Target, a phage tail protein from Enterobacteriaceae: MSYFYSPSRNAFYNSELKSDYYDALDAWPDDCIEVSDAVYQEFYLGYREGYKMVAGTDNQPSWEERPPLTHEEQVEQAEMMKQMRINEANNLINEKQWPSKLQLGRLNEMETTRFNAMLDYLELLENINVSDAPDIVWPLSPEV

Starting nanobody binder, numbered sequentially along its chain: EVQLVESGGGLVQAGGSLRLSCVASGIRIGRAFLAWYRQPPGNERDWVATIDVDITYYADSVKGRFTVSRDNAKNTLYLQMNSLEPEDTATYYCWDAIAIIWGQGTLVTVSS

Structure prediction before any mutation:
């Protein structure tokens, strides 16, 4: 099993799948360079807080320090986090089929309590002012 | 160590839309070569879509209706499915073509 890195794509590829998968899509870059398992472990399976992976001058992956976020970027990130939490809560409500069960009279007492708690959580999320980033206190989801 | 968890499946009427999510752990999704596959009932697993960095690929049967995307901050791959047809009924799987890891799948049922 050999791992490859494309500096132009800043991405990894696995030679085990080349003929059966990547070539079928014409998706194996011309500039692929074989990399060690250590490079795969550090850069594909790992991360470094505050850094991003970039192609180095030696055409190997390397870590480049990220600039600090501006307040505008922090607000944008908070808005995305807010929407993600809202989406997750709504997806869970749908997966549990609570609205349909309520409509058909099949929602039991425990499910009713959990559904109400999730709706309260959604209301708390909607009331979050993302302009307070980065000083936002996120409510805990009642469903983990 | 690499795990992929799909969600967002469910029952939807023909012509409707769903968005599937695949949350990754143990990898950074922005460097991954990721795909969606689907397995219709009683059939083999079929390729749906692939994303490689900023390049996307689609099976002919879903072009124009499905869109693959990702959110690197949430480490999540998405499949937006529009104009759903009963033939889209399947279990949908997320797959990492570098680590060779499958998710457990999420069921999508499209009723006529």
């Amino acid at each position: 099993m050999s791992y490859f890195y494309s500096p132009s794509r800043n991405a990894f590829y696995n030679s085990e799948l080349k003929s059966d998968y990547y070539d079928a899509l014409d998706a194996w870059p011309d500039d692929c360079i074989e990399v060690s398992d250590a490079v795969y472990q550090e850069f594909y399976l790992g991360y470094r807080e505050g850094y991003k992976m970039v192609a180095g001058t030696d055409n190997q992956p390397s870590w480049e320090e990220r600039p600090p976020l501006t307040h505008e970027e922090q607000v944008e990130q908070a808005e995305m986090m807010k929407q993600m939490r809202i989406n997750e809560a709504n997806n869970l409500i749908n997966e549990k089929q609570w609205p349909s069960k309520l409509q058909l009279g099949r929602l039991n007492e425990m499910e009713t309590t959990r559904f109400n708690a999730m709706l309260d959580y959604l209301e708390l999320l909607e009331n979050i002012n993302v302009s307070d980033a980065p000083d936002i206190v996120w409510p805990l989801s009642p469903e983990v | 160590e690499v795990q992929l968890v799909e969600s967002g499946g469910g029952l939807v009427q023909a012509g409707g839309s769903l968005r599937l999510s695949c949350v990754a752990s143990g990898i950074r999704i922005g460097r991954a070569f990721l795909a969606w596959y689907r397995q219709p009932p009683g059939n083999e697993r079929d390729w749906v879509a692939t994303i490689d960095v900023d390049i996307t690929y689609y099976a002919d049967s879903v072009k124009g209706r499905f869109t693959v995307s990702r959110d690197n901050a949430k480490n999540t791959l998405y499949l937006q499915m529009n104009s759903l047809e009963p033939e889209d009924t399947a279990t949908y799987y997320c797959w990492d073509a570098i680590a060779i890891i499958w998710g457990q799948g999420t069921l999508v049922t499209v009723s006529s």

All structures and binding effects described here are computed predictions, not measurements.

## Trial 1

Problem: Binder Ala97 in CDR3 rests against target Tyr21 and hydrogen-bonds through its backbone to Tyr22, while binder Ala99 only grazes target Tyr40 and Tyr44. What does p.Ala97Met + p.Ala99Tyr do?

Solution: The variant falls far behind in the prediction, so the starting design remains the parent sequence. No reliable binding arrangement emerges. One or both larger side chains may lack room.

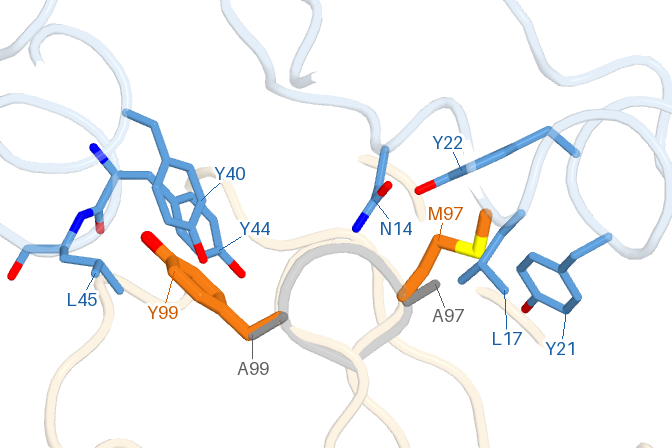
The substitutions p.Ala97Met + p.Ala99Tyr are overlaid on the parent's pose near target Tyr21, Tyr22, Tyr40 and Tyr44, with old side chains gray, new ones orange and target residues blue. Throughout, dashed lines are the polar contacts of just the one model drawn; only those that persist from model to model count as bonds in the text.

## Trial 2

Problem: Binder Tyr57 in CDR2 touches target Leu25 and Ala27. Binder Ile98 in CDR3 sits among target Tyr3, Phe12 and Tyr44, its backbone hydrogen-bonded to Asn14. How does p.Tyr57Gly + p.Ile98Ser fare?

Solution: It underperforms badly in silico and cannot be placed with confidence. Both substitutions remove nonpolar surface, which probably costs packing.

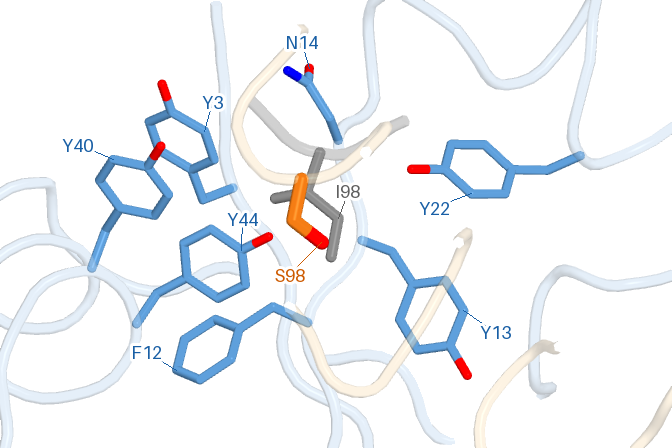
The substitution p.Ile98Ser is overlaid on the parent's pose near target Tyr3, Phe12 and Tyr44.

## Trial 3

Problem: Binder Ala97 contacts target Tyr21 and Tyr22, and its CDR3 neighbor Ile100 touches target Leu17. What follows from p.Ala97Val + p.Ile100His?

Solution: The modelled interface deteriorates. His100 keeps the Leu17 contact and hydrogen-bonds to target Asn14. Val97 still touches Tyr21 but lacks the backbone bond to Tyr22, perhaps because its branched side chain displaces the loop.

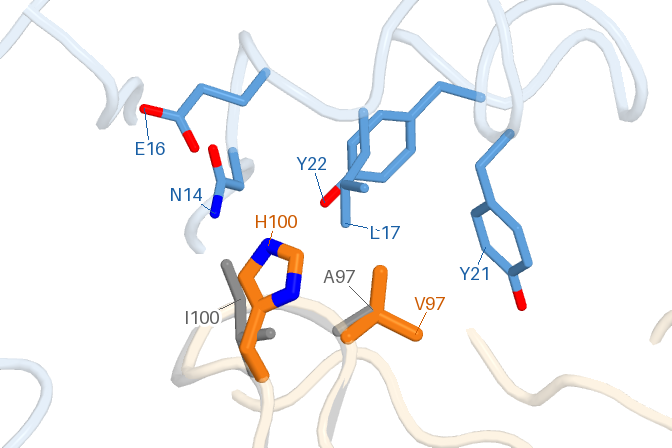
The substitutions p.Ala97Val + p.Ile100His appear near target Asn14, Leu17, Tyr21 and Tyr22, with the parent overlaid on the new pose.

## Trial 4

Problem: Binder Phe33 in CDR1 spans target Tyr13, Tyr21, Tyr22, Leu25 and Ala27, while binder Ile98 meets target Tyr3, Phe12 and Tyr44. What is the effect of p.Phe33Met + p.Ile98Val?

Solution: The modelled interface improves, and this variant becomes the parent sequence. Met33 touches only Tyr21 and Tyr22, Val98 keeps isoleucine's contacts, and binder Arg31 gains a backbone-to-backbone hydrogen bond with target Phe12. Slimmer side chains may let the loops settle closer, though neither substitution can be credited alone.

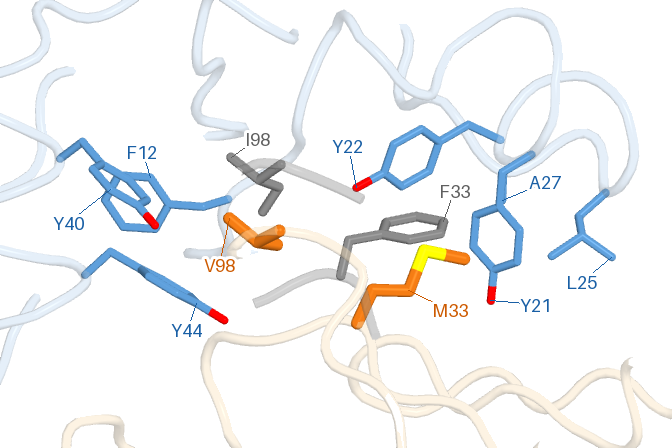
The substitutions p.Phe33Met + p.Ile98Val are shown with target Phe12, Tyr21, Tyr22 and Tyr44.

## Trial 5

Problem: In CDR1, binder Arg31 bonds to the backbone of target Phe12 and lies against Met53, and binder Ala32 touches target Tyr44. How does p.Arg31Asn + p.Ala32Ser compare?

Solution: It comes out ahead in the prediction, and both substitutions enter the parent sequence. Those contacts persist, while Asn31 adds a hydrogen bond to the backbone of target Asn10 and Ser32 adds one to Tyr44. Binder Arg28 also bonds to the backbones of target Phe43 and Gly46. Short polar side chains seem well matched to the nearby polar groups.

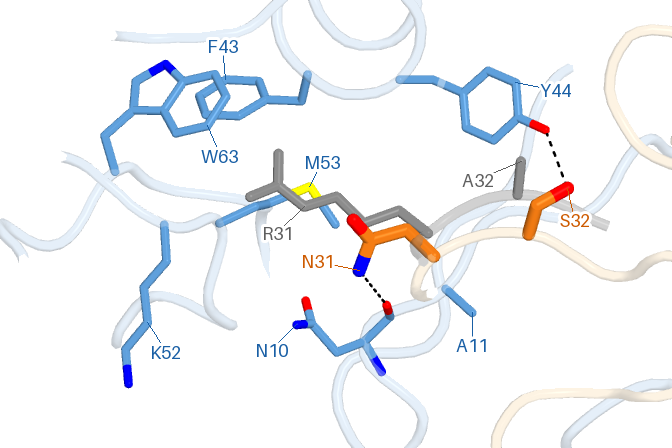
The substitutions p.Arg31Asn + p.Ala32Ser are shown with target Asn10, Tyr44 and Met53.

## Trial 6

Problem: Binder Asn31 contacts target Asn10, Phe12 and Met53. Binder Thr50 in CDR2 hydrogen-bonds to target Tyr21 and touches Leu25. What happens with p.Asn31Pro + p.Thr50Arg?

Solution: The modelled interface deteriorates sharply. Pro31 keeps the Phe12 bond and meets target Ala11, Tyr44 and Met53, while Arg50 touches only Leu25. Losing the hydrogen bonds to Asn10 and Tyr21 is a plausible cause.

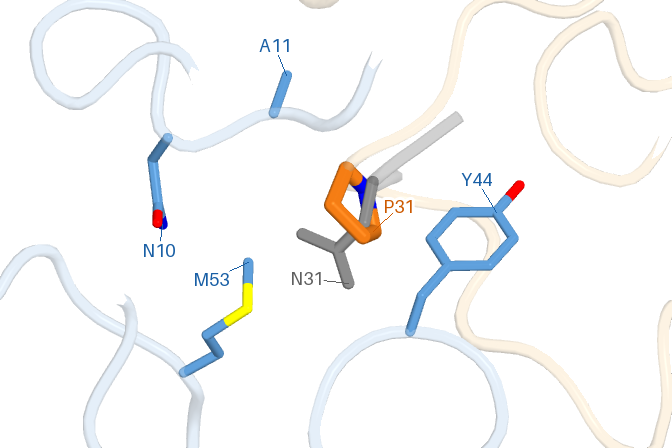
The substitution p.Asn31Pro is shown with target Asn10, Ala11, Tyr44 and Met53.

## Trial 7

Problem: Binder Ile27 in CDR1 touches target Tyr44, and binder Trp95 in CDR3 lies against target Leu17 and Tyr21. Where does p.Ile27Tyr + p.Trp95Asp land?

Solution: It comes out far behind in the prediction. Tyr27 additionally reaches target Leu45, but Asp95 makes no lasting contact and binder Arg28 loses its hydrogen bonds. A small charged group is probably a poor replacement for a broad ring on this nonpolar patch.

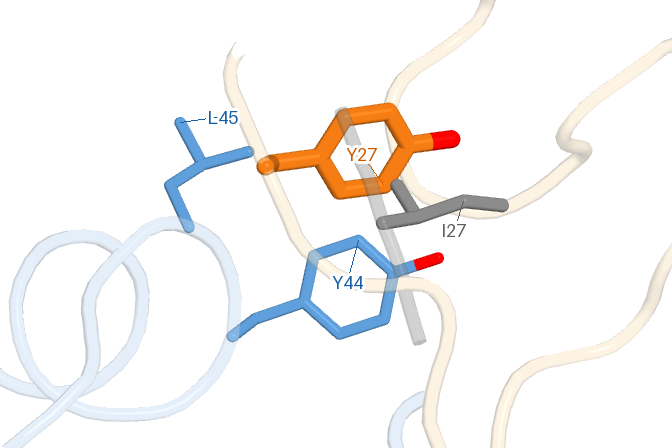
The substitution p.Ile27Tyr is shown beside target Tyr44 and Leu45.

## Trial 8

Problem: Binder Asp52 in CDR2 forms a salt bridge with target Arg9 and hydrogen-bonds to Tyr13. Binder Ala97 touches target Tyr21 and bonds through its backbone to Tyr22. What does p.Asp52His + p.Ala97Pro bring?

Solution: The pair outperforms in silico and is carried into the parent sequence. His52 gives up the salt bridge but lies against Arg9 and Tyr13, keeping the Tyr13 hydrogen bond. Pro97 rests on both Tyr21 and Tyr22, and binder Met33 gains a backbone bond to target Tyr21 and contacts with Leu25 and Ala27. Closer packing, perhaps with a stiffer CDR3, may outweigh the lost polar contacts.

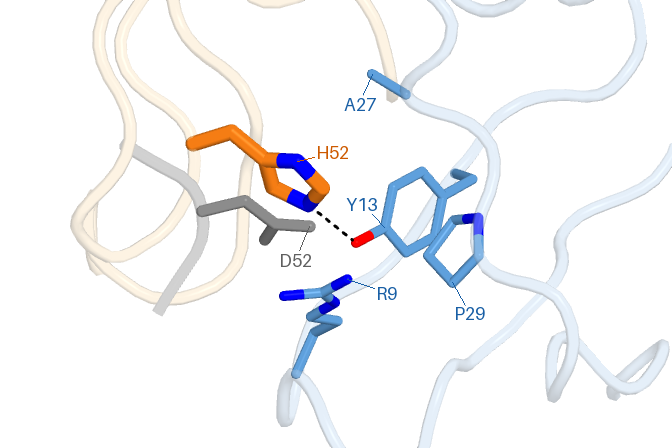
The substitution p.Asp52His is shown with target Arg9, Tyr13, Ala27 and Pro29.

## Trial 9

Problem: Binder Ser32 hydrogen-bonds to target Tyr44, and binder Pro97 rests on target Tyr21 and Tyr22. How does p.Ser32Arg + p.Pro97Thr perform?

Solution: It underperforms heavily in silico. Arg32 still bonds to Tyr44, but Thr97 merely brushes target Asn14 and Leu17. The binder shifts, bringing its framework against target Asn87 and Glu88. The long arginine, the loss of proline or both may unseat the loops.

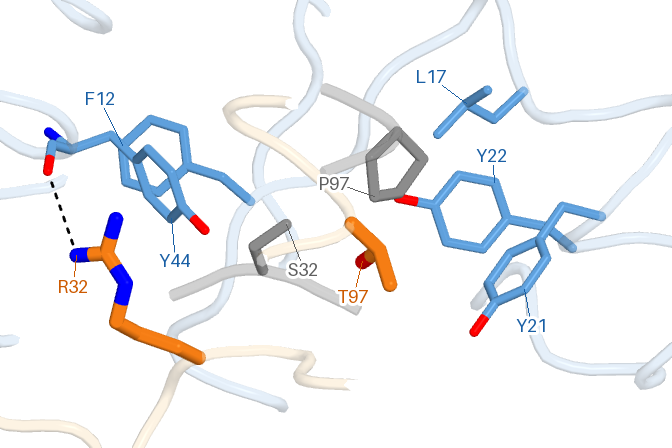
The substitutions p.Ser32Arg + p.Pro97Thr are shown with target Tyr21, Tyr22 and Tyr44.

## Trial 10

Problem: In CDR1, binder Ile27 touches target Tyr44, while binder Leu34 hardly reaches target Tyr21. What comes of p.Ile27Leu + p.Leu34Val?

Solution: The prediction is about level, and the parent sequence stays. Leu27 and Val34 reproduce the old contacts, although some change elsewhere. Both positions appear to tolerate a similar aliphatic side chain.

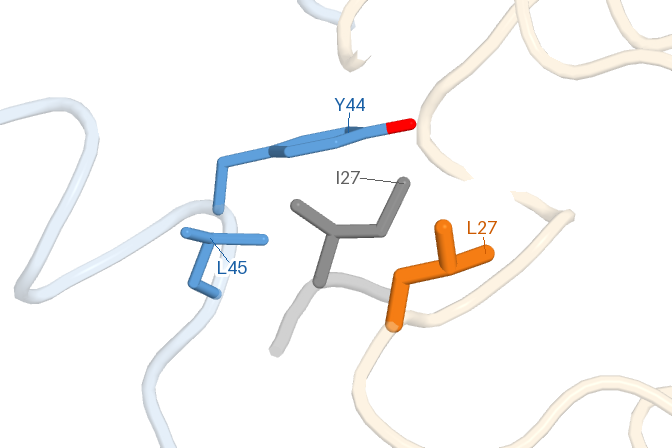
The substitution p.Ile27Leu is shown beside target Tyr44 and Leu45.

## Trial 11

Problem: Binder His52 engages target Arg9 and Tyr13, and binder Tyr57 touches target Leu25. What does p.His52Gln + p.Tyr57Leu do?

Solution: The modelled interface deteriorates. Gln52 preserves the hydrogen bond to Tyr13 and Leu57 still meets Leu25, but position 52 no longer touches Arg9. Histidine's flat ring may offer packing that a flexible amide cannot.

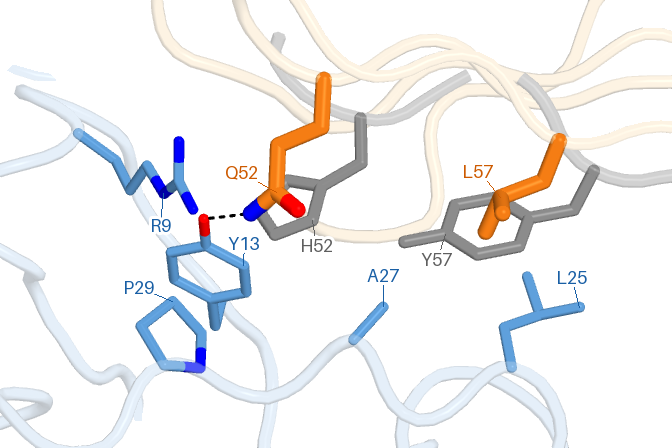
The substitutions p.His52Gln + p.Tyr57Leu are shown with target Arg9, Tyr13 and Leu25.

## Trial 12

Problem: In CDR1, binder Gly26 skims target Tyr44 and Leu45, and binder Gly30 skims target Asn10. How does p.Gly26Thr + p.Gly30Leu fare?

Solution: This variant comes out behind in the prediction. Neither new side chain finds a stable partner, and binder Asn31 loses its bonds to target Asn10 and Phe12. One or both glycines probably permit a loop shape that other residues resist.

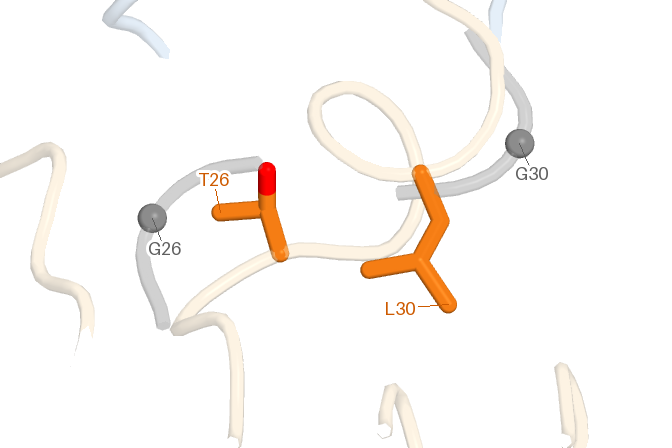
The substitutions p.Gly26Thr + p.Gly30Leu are shown with the parent overlaid on the new pose and no target residue near enough to draw.

## Trial 13

Problem: Binder Ser32 touches and hydrogen-bonds to target Tyr44, while binder Tyr57 leans on target Leu25. What is the result of p.Ser32Thr + p.Tyr57Lys?

Solution: It roughly ties in silico, leaving the parent sequence unchanged. Thr32 keeps both Tyr44 interactions, presumably because it also carries a hydroxyl. Lys57 trades packing for a hydrogen bond to the Leu25 backbone, which may be an even exchange.

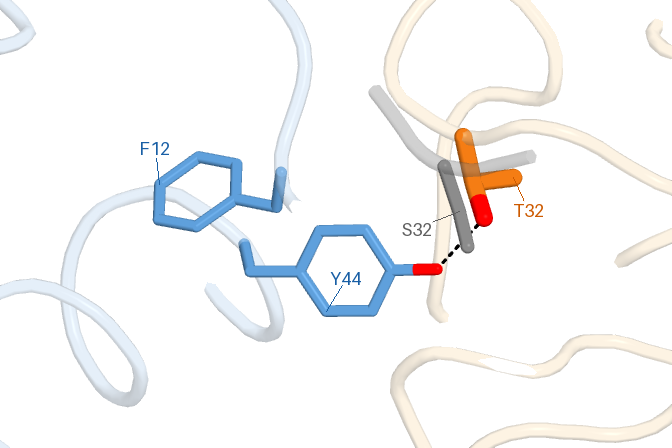
The substitution p.Ser32Thr is shown with target Phe12 and Tyr44.

## Trial 14

Problem: Binder Tyr57 touches target Leu25, and binder Asp96 in CDR3 hydrogen-bonds to target Tyr44. What follows from p.Tyr57Trp + p.Asp96Phe?

Solution: The variant trails far behind in the prediction, with no dependable pose from which to read contacts. Phenylalanine cannot supply aspartate's hydrogen bond, and added bulk at either position might also interfere.

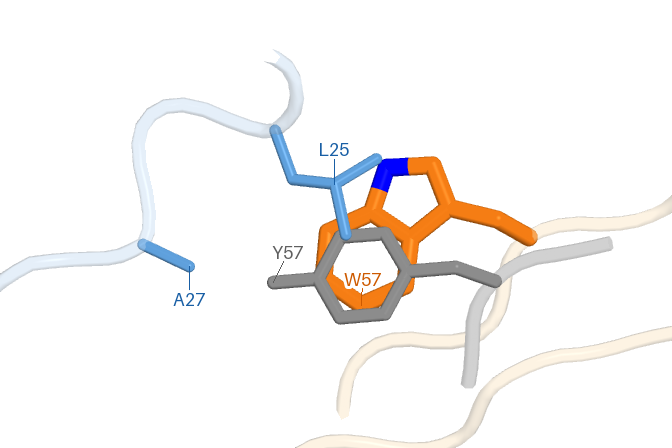
The substitution p.Tyr57Trp is shown with target Leu25 and Ala27.

## Trial 15

Problem: Binder Asn31 bonds to the backbones of target Asn10 and Phe12. Binder Val98 sits among target Tyr3, Phe12, Tyr13, Tyr40 and Tyr44, its backbone bonded to Asn14. What happens when p.Asn31Arg + p.Val98Ile restores two starting residues?

Solution: The modelled interface deteriorates greatly. Arg31 bonds to the backbone of target Phe43 instead of Asn10, and binder Arg28 loses its bonds. Ile98 keeps its aromatic neighbors but loses its Asn14 bond. The larger residues may disturb a close fit.

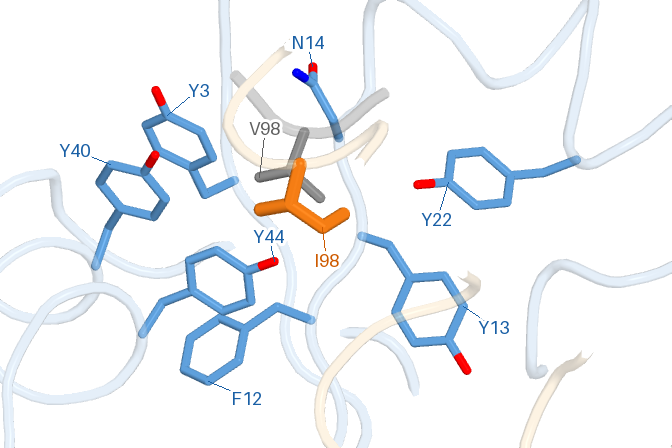
The substitution p.Val98Ile is shown among target Tyr3, Phe12, Asn14, Tyr40 and Tyr44.

## Trial 16

Problem: Binder Asn31 hydrogen-bonds to target Asn10 and Phe12, and binder Ser32 to target Tyr44. How does the reversion p.Asn31Arg + p.Ser32Ala compare?

Solution: It underperforms by a wide margin in silico. Arg31 only touches target Met53, and Ala32 only Tyr44. The hydrogen bonds from both positions and from binder Arg28 disappear, supporting the inference that this polar network anchors CDR1.

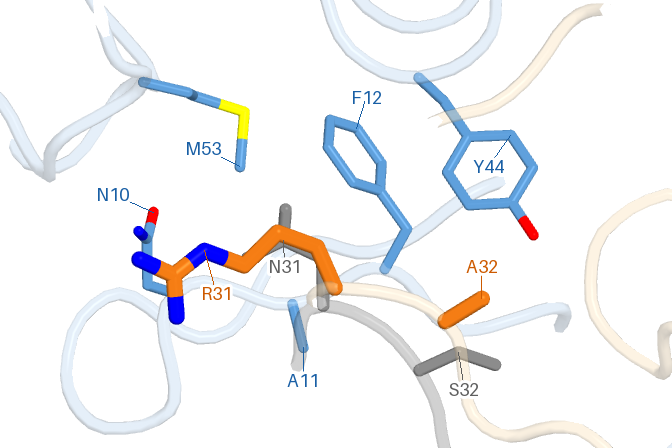
The substitutions p.Asn31Arg + p.Ser32Ala are shown with target Asn10, Phe12, Tyr44 and Met53.

## Trial 17

Problem: Binder Met33 covers target Tyr21, Tyr22, Leu25 and Ala27, its backbone bonded to Tyr21. Binder Pro97 touches the same two tyrosines. What does the reversion p.Met33Phe + p.Pro97Ala do?

Solution: The prediction puts it far behind. Phe33 adds a contact with target Tyr13 but lacks the Tyr21 bond, and Ala97 exchanges packing against Tyr22 for a backbone bond. Binder Ala35 also leaves target Tyr21. The fit around Tyr21 may suffer, but these modest changes do not fully explain the size of the drop.

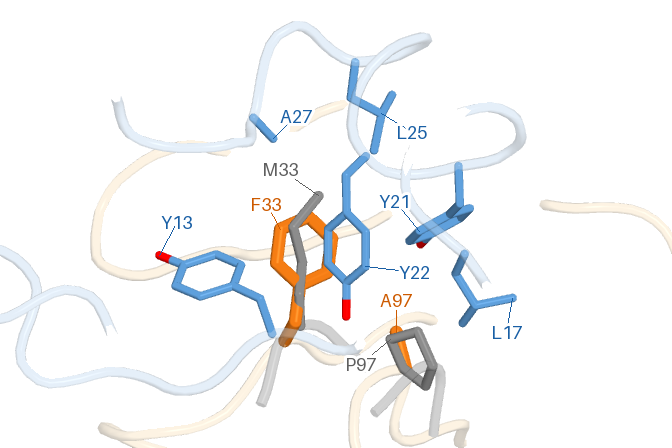
The substitutions p.Met33Phe + p.Pro97Ala are shown with target Tyr13, Tyr21, Tyr22 and Leu25.

## Trial 18

Problem: Binder Trp95 lies against target Leu17 and Tyr21, and binder Pro97 against target Tyr21 and Tyr22. What is the effect of p.Trp95Tyr + p.Pro97Phe?

Solution: The modelled interface deteriorates severely. Tyr95 reaches only Leu17, Phe97 meets Leu17 and Tyr21 but not Tyr22, and binder Met33 loses target Tyr21 and Leu25. Redistributing the rings probably disrupts the packing around Tyr21.

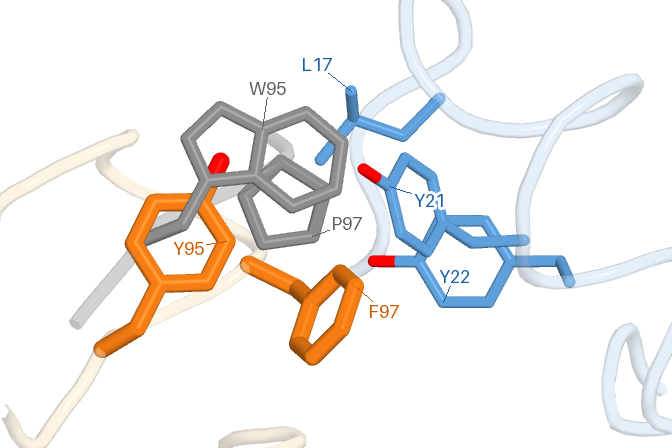
The substitutions p.Trp95Tyr + p.Pro97Phe are shown with target Leu17, Tyr21 and Tyr22.

## The resulting design

The best design is the parent sequence established in trial 8, carrying p.Arg31Asn + p.Ala32Ser + p.Phe33Met + p.Asp52His + p.Ala97Pro + p.Ile98Val. It far outperforms the starting design in silico, and its interface is predicted with confidence.

Final sequence: EVQLVESGGGLVQAGGSLRLSCVASGIRIGNSMLAWYRQPPGNERDWVATIHVDITYYADSVKGRFTVSRDNAKNTLYLQMNSLEPEDTATYYCWDPVAIIWGQGTLVTVSS

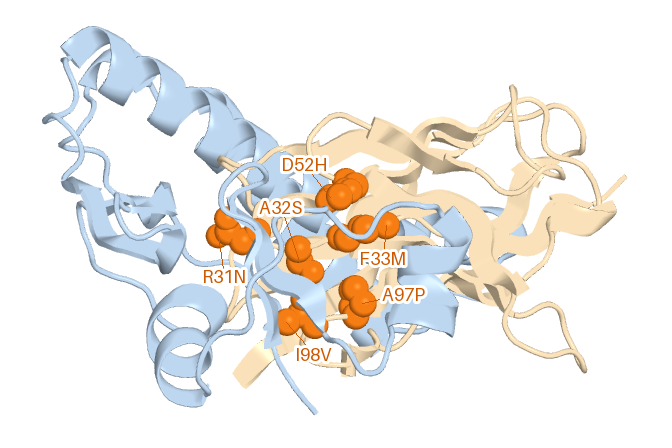
The whole final complex shows the target in pale blue and the binder in pale orange, with side chains that differ from the start as orange spheres.

## What the predictions favor

Substitutions always come in pairs here, so preferences at single positions are inferences. The predictions favor compact nonpolar side chains against the target's aromatic residues: binder Val98 among target Tyr3, Phe12, Tyr13, Tyr40 and Tyr44, and binder Pro97, alongside the flexible Met33, on target Tyr21 and Tyr22. Binder Trp95 supplies a broad ring across target Leu17 and Tyr21.

Around this core they favor well-placed polar groups. Binder Asn31 and Arg28 bond to the target backbone, binder Asp96 and a serine or threonine at 32 to target Tyr44, and binder Thr50 to target Tyr21. Binder His52 combines packing against target Arg9 with a hydrogen bond to Tyr13.

On the binder, Leu27, Val34 and Lys57 appear tolerated. The predictions disfavor variants with bulky or branched residues at 97, arginine at 31, 32 or 50, small polar residues at 95 or 98, phenylalanine at 96, or side chains replacing both Gly26 and Gly30.